The target is Gar1, an H/ACA RNA-protein complex protein from Methanothermococcus: MKKVKLLHNLPNGRIIGRTNYQPKINTPIFLDSFGKKRLGKIYDIFGPLDRPYLNIIPASSALRDKALEKGEAFILQKGKKTKGKRKGSPRRK

The starting design is an 88-residue minibinder: MKLIISKKIFKKLKEIAKDNPEIKLSLIPNGIYYVRIIDKKESKRVIKKLAKAVEKFLKKYGDKKLSDDERAALRAILEELKEFLAEQ

Backbone model:
Amino acid sequence: MKKVKLLHNLPNGRIIGRTNYQPKINTPIFLDSFGKKRLGKIYDIFGPLDRPYLNIIPASSALRDKALEKGEAFILQKGKKTKGKRKGSPRRK
Amino acid sequence: MKLIISKKIFKKLKEIAKDNPEIKLSLIPNGIYYVRIIDKKESKRVIKKLAKAVEKFLKKYGDKKLSDDERAALRAILEELKEFLAEQ
Repeated sequence: MKKVKLLHNLPNGRIIGRTNYQPKINTPIFLDSFGKKRLGKIYDIFGPLDRPYLNIIPASSALRDKALEKGEAFILQKGKKTKGKRKGSPRRK
Repeated sequence: MKLIISKKIFKKLKEIAKDNPEIKLSLIPNGIYYVRIIDKKESKRVIKKLAKAVEKFLKKYGDKKLSDDERAALRAILEELKEFLAEQ
């Protein structure tokens, strides 16, 4: 899981955060580093390539408030795991 | 100078900069979006003009012509333009 620093919220309830990597739009974002408690999803990304800002849609205002109190959230970033499909590896076969 | 932005925000930047023909913006397609500014010497002056245009637009029309999401993105872009100028 990769960390996102949470900065503040917008009047429409969206959360502004910041990262040092480029997550994909619509990626789920979580309150915890284990991915157990979903906060919401990434709506948009903008700013410098190496330190972009994120617009985050929270699933609820309660989750938003909790996230902002913690000051951080987490996403799963897998940009390098797509090495093509492994073949012929079903266990029960 | 290179920024990541959505196509929607890029269109807003072009609208904001339309009266400044020196400001040349290009968007690199394929899911990574950039604003490209002309060479270093001209880029500093052009970046200053873009920052002033964005700042003026936000002050005059920010509550009237922009969604909360658009306003936040443009304010963040303006901050990055100002930070770039301060580093130079």

The site is a patch of Gar1 strands and loops. The binder's first strand lies along target residues Ile45 to Leu49, while its third helix spans target Leu10, Phe46 and Tyr53, with acidic side chains reaching the target's Arg14 and Arg18. All structures and binding effects here come from computation, not experiment.

The first candidate makes three binder mutations: Lys2Glu, Ala73Leu and Ala76Gly. Lys2 rests against target Leu49, both alanines touch target Phe46, and Ala76 also meets Tyr53. The modelled interaction gets much weaker, and no reliable binding arrangement emerges. Leucine may crowd Phe46, and glycine may loosen the helix.

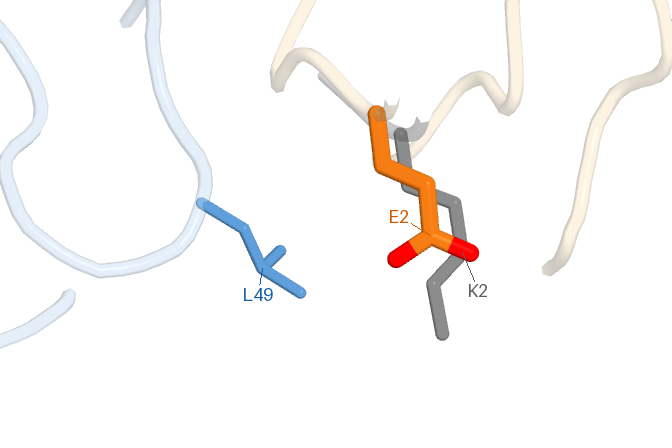
Lys2Glu beside target Leu49, with the old side chain in gray, the new one in orange and target residues in blue. Each close-up shows one of several predicted models, with close polar atoms joined by dashes; the text follows the consensus of the predictions, so the two can differ.

Next come Leu3Lys and Asp69Lys. Leu3 lies against target Gly47, while Asp69 hydrogen-bonds to target Asn12 and Asn55 and forms a salt bridge with Arg14. Predicted affinity drops sharply, leaving the binder's placement uncertain. A likely cause is the positive charge introduced beside the positive Arg14.

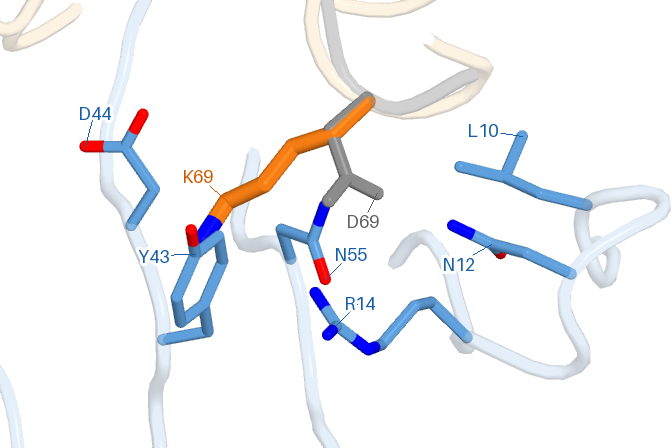
Asp69Lys, laid onto the earlier design's pose, near target Asn12, Arg14 and Asn55.

Asp68Glu and Asp69Gln alter neighboring aspartates. Asp68 touches target Pro11 and Asn12 and hydrogen-bonds to the Asn12 backbone, next to Asp69's polar network. This candidate is predicted to bind far worse, with no dependable pose. Both replacements are longer, and glutamine cannot form a salt bridge, so fit and charge may both matter.

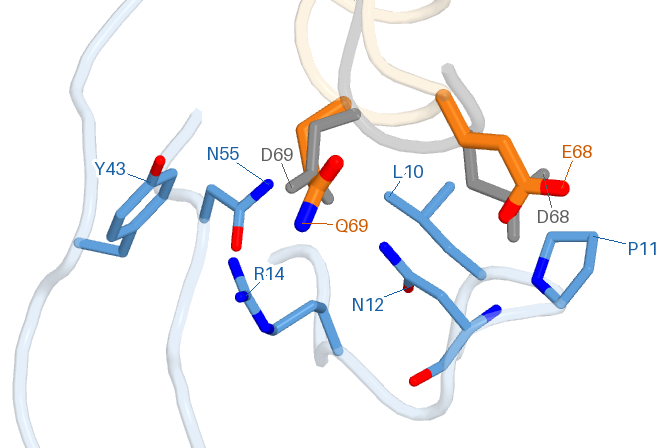
Asp69Gln and Asp68Glu near target Pro11, Asn12, Arg14 and Asn55.

Another candidate combines Asp69Glu, Ala73Arg and Glu80Gln. Asp69 pairs with target Arg14, and Ala73 touches Phe46. Glu80 forms a salt bridge with target Arg18, touches Pro48 and hydrogen-bonds to Tyr53. The set is expected to hurt badly, and the complex is left unresolved. Removing an acid and adding an arginine probably suits this basic surface poorly.

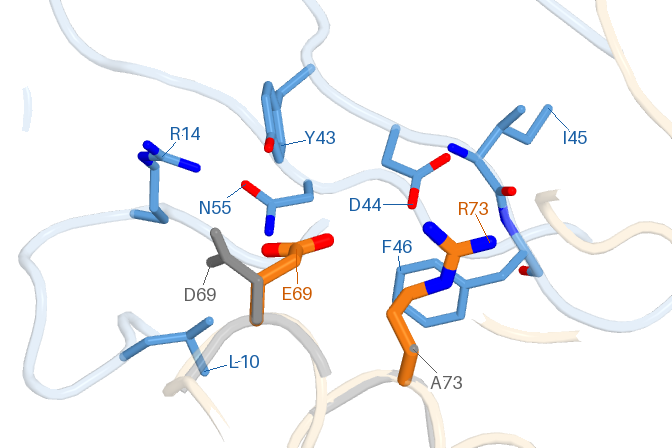
Asp69Glu and Ala73Arg, laid onto the earlier design's pose, near target Arg14, Phe46 and Asn55.

On the first strand, Leu3Arg comes with Ile4Gln. Leu3 touches target Gly47, while Ile4 nestles among target Gln22, Ile45, Phe46 and Leu49 and makes a backbone hydrogen bond to Gly47. Predicted affinity falls steeply, and no pose can be trusted. Polar side chains are plausibly a poor match for this largely hydrophobic stretch.

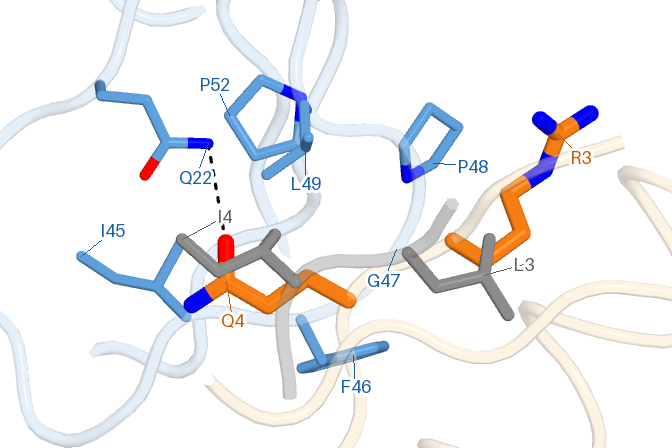
Ile4Gln and Leu3Arg along target Ile45, Phe46, Gly47 and Leu49.

Leu3Phe and Ala76Glu change the side chain over target Gly47 and the one against Phe46 and Tyr53. The modelled interaction gets weaker, even though Phe3 adds contact with target Pro48 and Glu76 gains a hydrogen bond to Tyr53. Tucking a charge against aromatic rings may cost more than that bond returns.

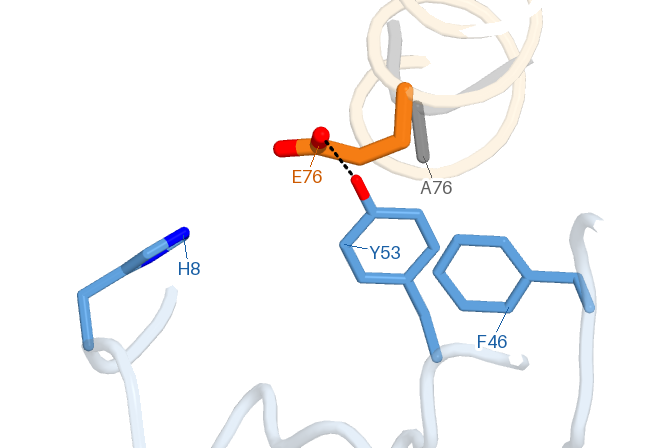
Ala76Glu with target His8, Phe46 and Tyr53.

Ile5Leu, Ala72Leu and Ala76Ile follow. Ile5 only grazes target Ile45 and Phe46, Ala72 touches Leu10, and Ala76 meets Phe46 and Tyr53. Predicted affinity is about the same, so the working design stays as it is. Leu72 reaches target Ile16, and hydrogen bonds appear from binder Lys2 to target Leu49 and from Ser6 to Asp44. However, binder Asp68 lets go of Pro11 and Asn12, so gains and losses may cancel.

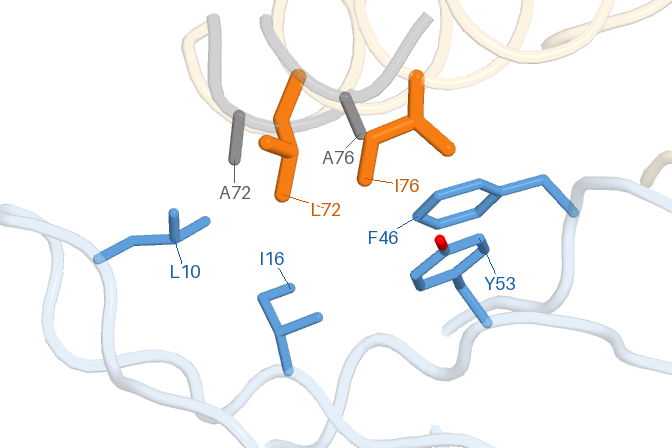
Ala76Ile and Ala72Leu against target Leu10, Ile16, Phe46 and Tyr53.

Ile5Val and Glu80Asp shorten both the side chain skimming target Ile45 and Phe46 and the acid linking Arg18 and Tyr53. The candidate is predicted to bind worse. Asp80 keeps the salt bridge but loses the hydrogen bond to Tyr53, although binder Ser6 gains one to target Asp44. The shorter acid may fit less comfortably.

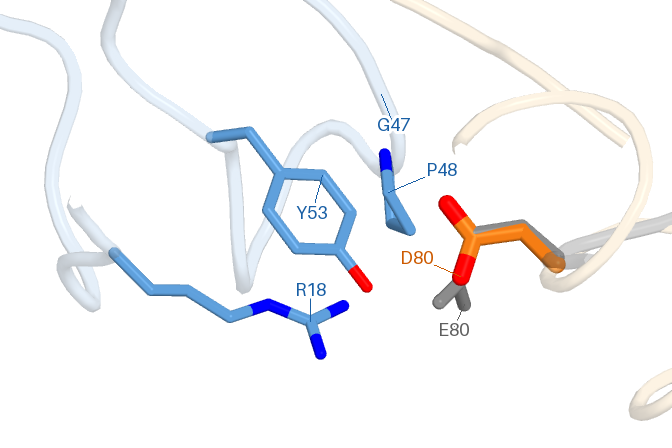
Glu80Asp, with the old binder laid onto the new pose, near target Arg18, Pro48 and Tyr53.

The next candidate carries Lys8Glu, Ala73Arg and Glu80Trp. Lys8 brushes target Tyr43, Ala73 sits on Phe46, and Glu80 pairs with Arg18. The modelled interaction gets far weaker, without a convincing pose. Tryptophan cannot replace the salt bridge, and arginine may be too large for position 73.

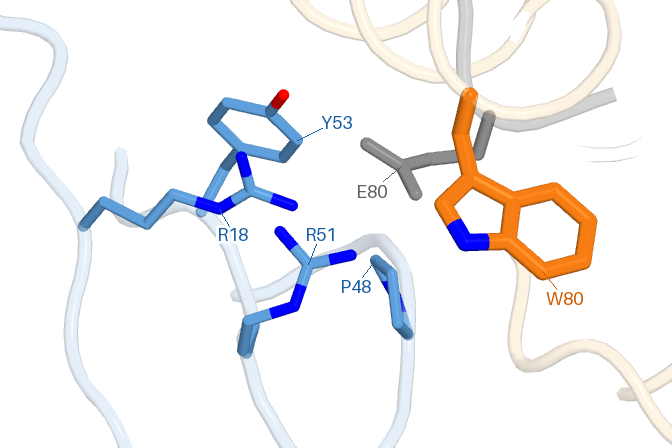
Glu80Trp, laid onto the earlier design's pose, near target Arg18, Pro48 and Tyr53.

Leu3Phe, Ala76Gly and Glu80Asp affect contacts with target Gly47, the Phe46 and Tyr53 rings, and Arg18. Predicted affinity decreases. Phe3 and Gly76 hardly reach the target, and Asp80 retains only its contact with Pro48. Binder Ile4 picks up target Pro52 and binder Ile32 picks up Ile45, suggesting that the binder shifts as its helix loses hold.

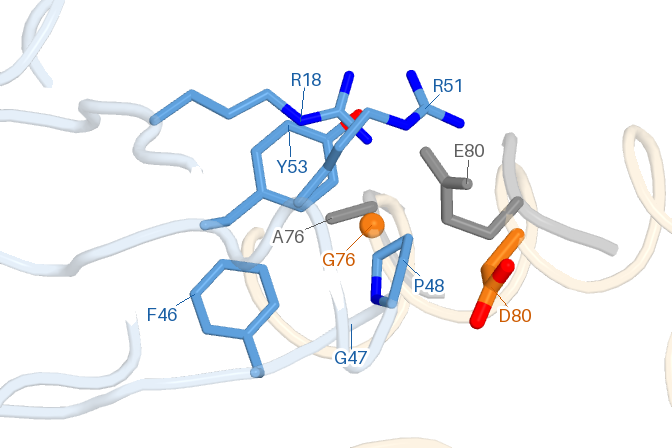
Glu80Asp and Ala76Gly near target Arg18, Phe46, Pro48 and Tyr53.

Then come Leu3Ile and Glu79Phe. Leu3 lies on target Gly47, and Glu79 just skims Tyr53. The pair is predicted to bind far better and becomes the working design. Both positions keep much the same contacts, while binder Lys2 gains a backbone hydrogen bond to target Leu49. Isoleucine's preference for strands may help, but the contacts do not explain so large a gain.

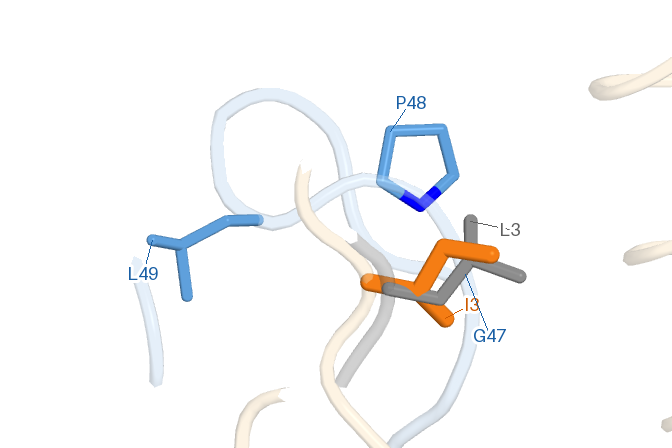
Leu3Ile beside target Gly47, Pro48 and Leu49.

From that design, Ile3Phe, Ile5Val and Ser6Asn rework the first strand and the loop after it. Here Ile3 touches target Gly47, Ile5 rests on Phe46, and Ser6 hydrogen-bonds to Asp44. Predicted affinity increases, and all three mutations join the working design. Phe3 extends to target Pro48, Asn6 both bonds to and presses against Asp44, and binder Tyr34 meets Leu49. Val5 has no lasting contact, and Lys2 loses its backbone bond. Broader packing may outweigh those losses, though Phe3 and Val5 also appeared in candidates that fared worse.

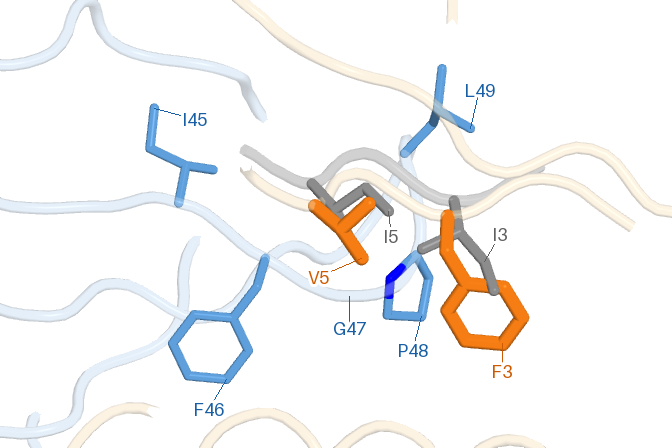
Ile3Phe and Ile5Val along target Ile45 through Leu49.

Lys2Leu, Lys52Arg and Glu80Asp come next. Lys2 touches target Leu49, Lys52 makes no regular target contact, and Glu80 engages Arg18, Pro48 and Tyr53. The combination is expected to hurt. Asp80 keeps all those partners, and Leu2 adds a backbone hydrogen bond to Leu49, so the contacts offer no explanation.

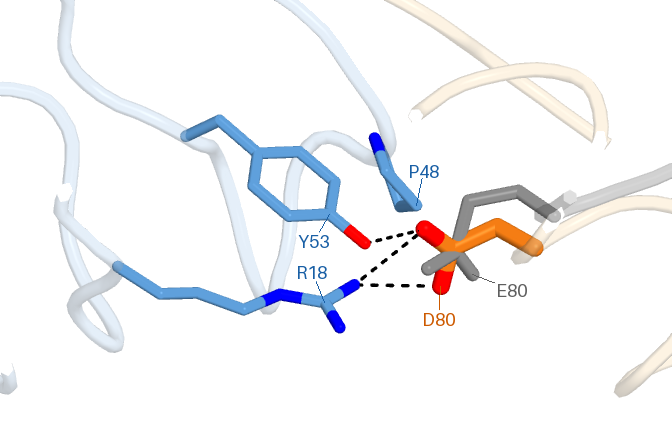
Glu80Asp with target Arg18, Pro48 and Tyr53.

Another candidate joins Lys2Leu and Glu80Asp, at target Leu49 and Arg18, with Val54Ile, in the binder's second helix away from the interface. The modelled interaction weakens. The mutated positions keep their partners, but binder Ile4 loses target Phe46, perhaps because the strand sits slightly differently.

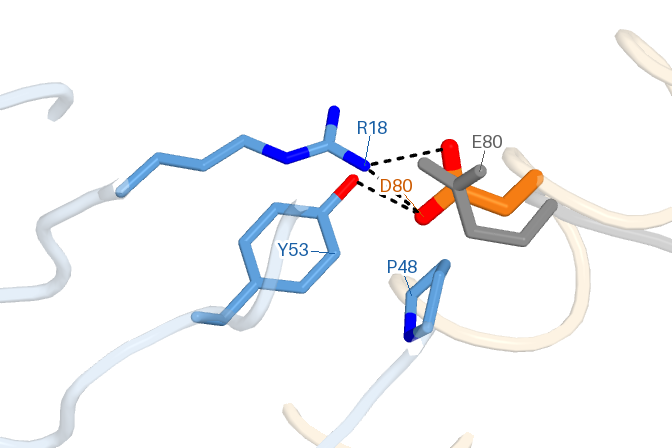
Glu80Asp beside target Arg18, Pro48 and Tyr53.

Lys2Leu, against target Leu49, is then combined with Asp39Pro and Asp63Pro, which replace aspartates that have no steady target partner. This candidate is predicted to bind worse. Leu2 still touches Leu49. The prolines might strain the fold, or losing acids might reduce attraction to the basic target.

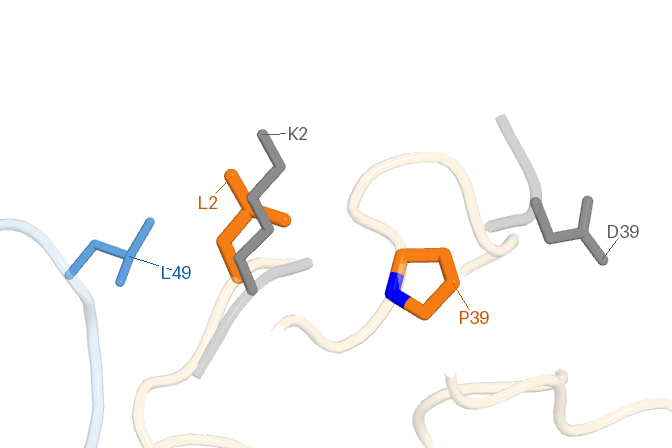
Lys2Leu and Asp39Pro, with target Leu49 shown.

Leu13Met changes a first-helix residue outside the interface, while Glu80Asp shortens the partner of target Arg18 and Tyr53. Predicted affinity goes down with the contacts unchanged. The recurrence of Asp80 in such declines makes it a suspect, although it is never tested alone.

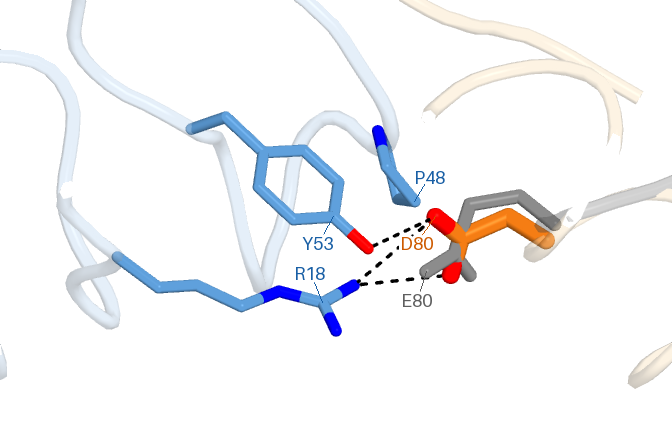
Glu80Asp facing target Arg18, Pro48 and Tyr53.

Lys2Phe, Ile4Val and Ala73Asp alter the contact with target Leu49, the strand's central hydrophobic side chain and an alanine on Phe46. The modelled interaction gets much weaker, and no credible pose remains. Valine may underfill Ile4's place, and aspartate would put a charge against a nonpolar ring.

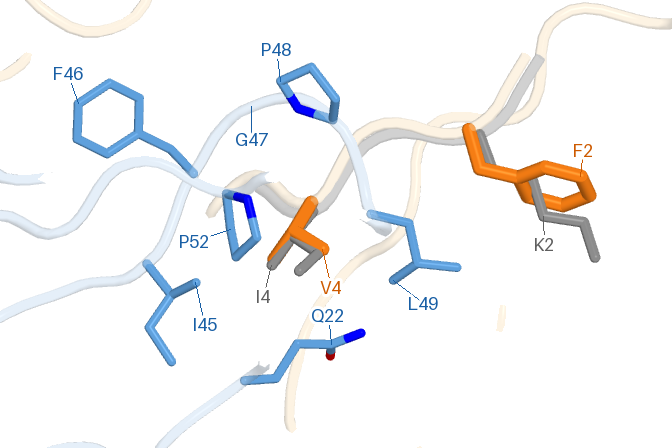
Ile4Val and Lys2Phe near target Gln22, Ile45, Phe46 and Leu49.

Lys11Arg and Ser43Ala, both at positions without regular target contact, accompany Glu80Asp at target Arg18 and Tyr53. This candidate is predicted to bind far worse. Asp80 holds the same partners as Glu80, and nothing in the contacts accounts for the drop.

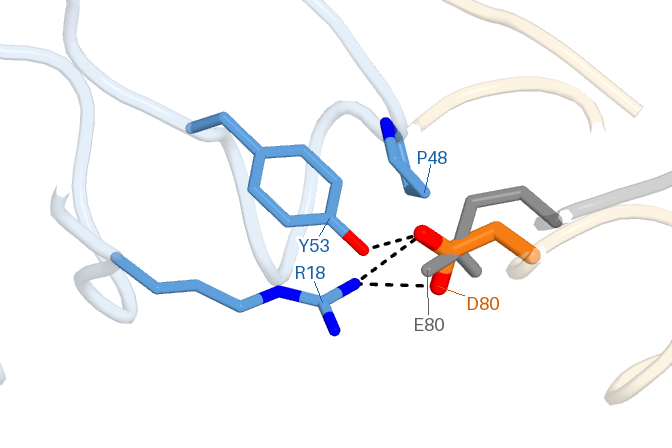
Glu80Asp near target Arg18, Pro48 and Tyr53.

Lys2Leu, Ile47Ser and Glu80Asp change the residue on target Leu49, a second-helix residue off the interface and the partner of Arg18. Predicted affinity decreases greatly. Leu2 gains a backbone bond to Leu49, but binder Ile4 loses target Gln22 and Tyr34 loses Leu49. Replacing isoleucine with a small polar residue may unsettle the fold supporting those contacts.

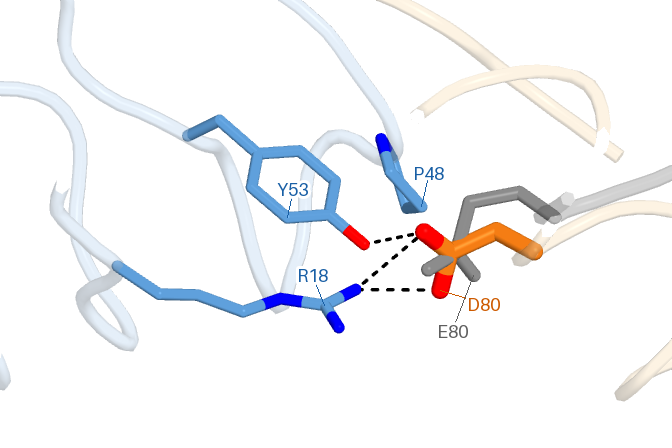
Glu80Asp alongside target Arg18, Pro48 and Tyr53.

The best design overall differs from the start by Leu3Phe, Ile5Val, Ser6Asn and Glu79Phe, and is predicted to bind far better through a confidently modelled interface: MKFIVNKKIFKKLKEIAKDNPEIKLSLIPNGIYYVRIIDKKESKRVIKKLAKAVEKFLKKYGDKKLSDDERAALRAILFELKEFLAEQ

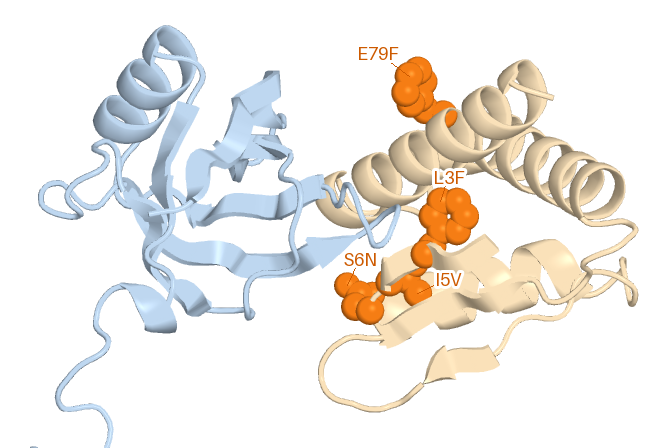
The final complex, with the target in pale blue, the binder in pale orange and side chains that differ from the start as orange spheres.

The predictions favor a binder that grips Gar1 with both a strand and a helix. On the strand, they favor Ile4 among target Ile45, Phe46 and Leu49, with its backbone bonded to Gly47. Position 3 suits a hydrophobic side chain over Gly47 and Pro48, position 6 a small polar partner for Asp44, and position 2 its original lysine. On the helix, they favor Asp68 and Asp69 at target Asn12, Arg14 and Asn55, and a full-length Glu80 at Arg18 and Tyr53. Between these acids, alanines at 72, 73 and 76 cover target Leu10, Phe46 and Tyr53, with some room for larger hydrophobic residues at 72 and 76. Phe79 is part of the largest predicted gain, though its role is unclear.

Because mutations always come in groups, the warnings are inferences. The predictions disfavor altering Asp69 or Glu80, adding bulk or charge at 73, putting glycine or glutamate at 76, and placing polar side chains at 3 or 4.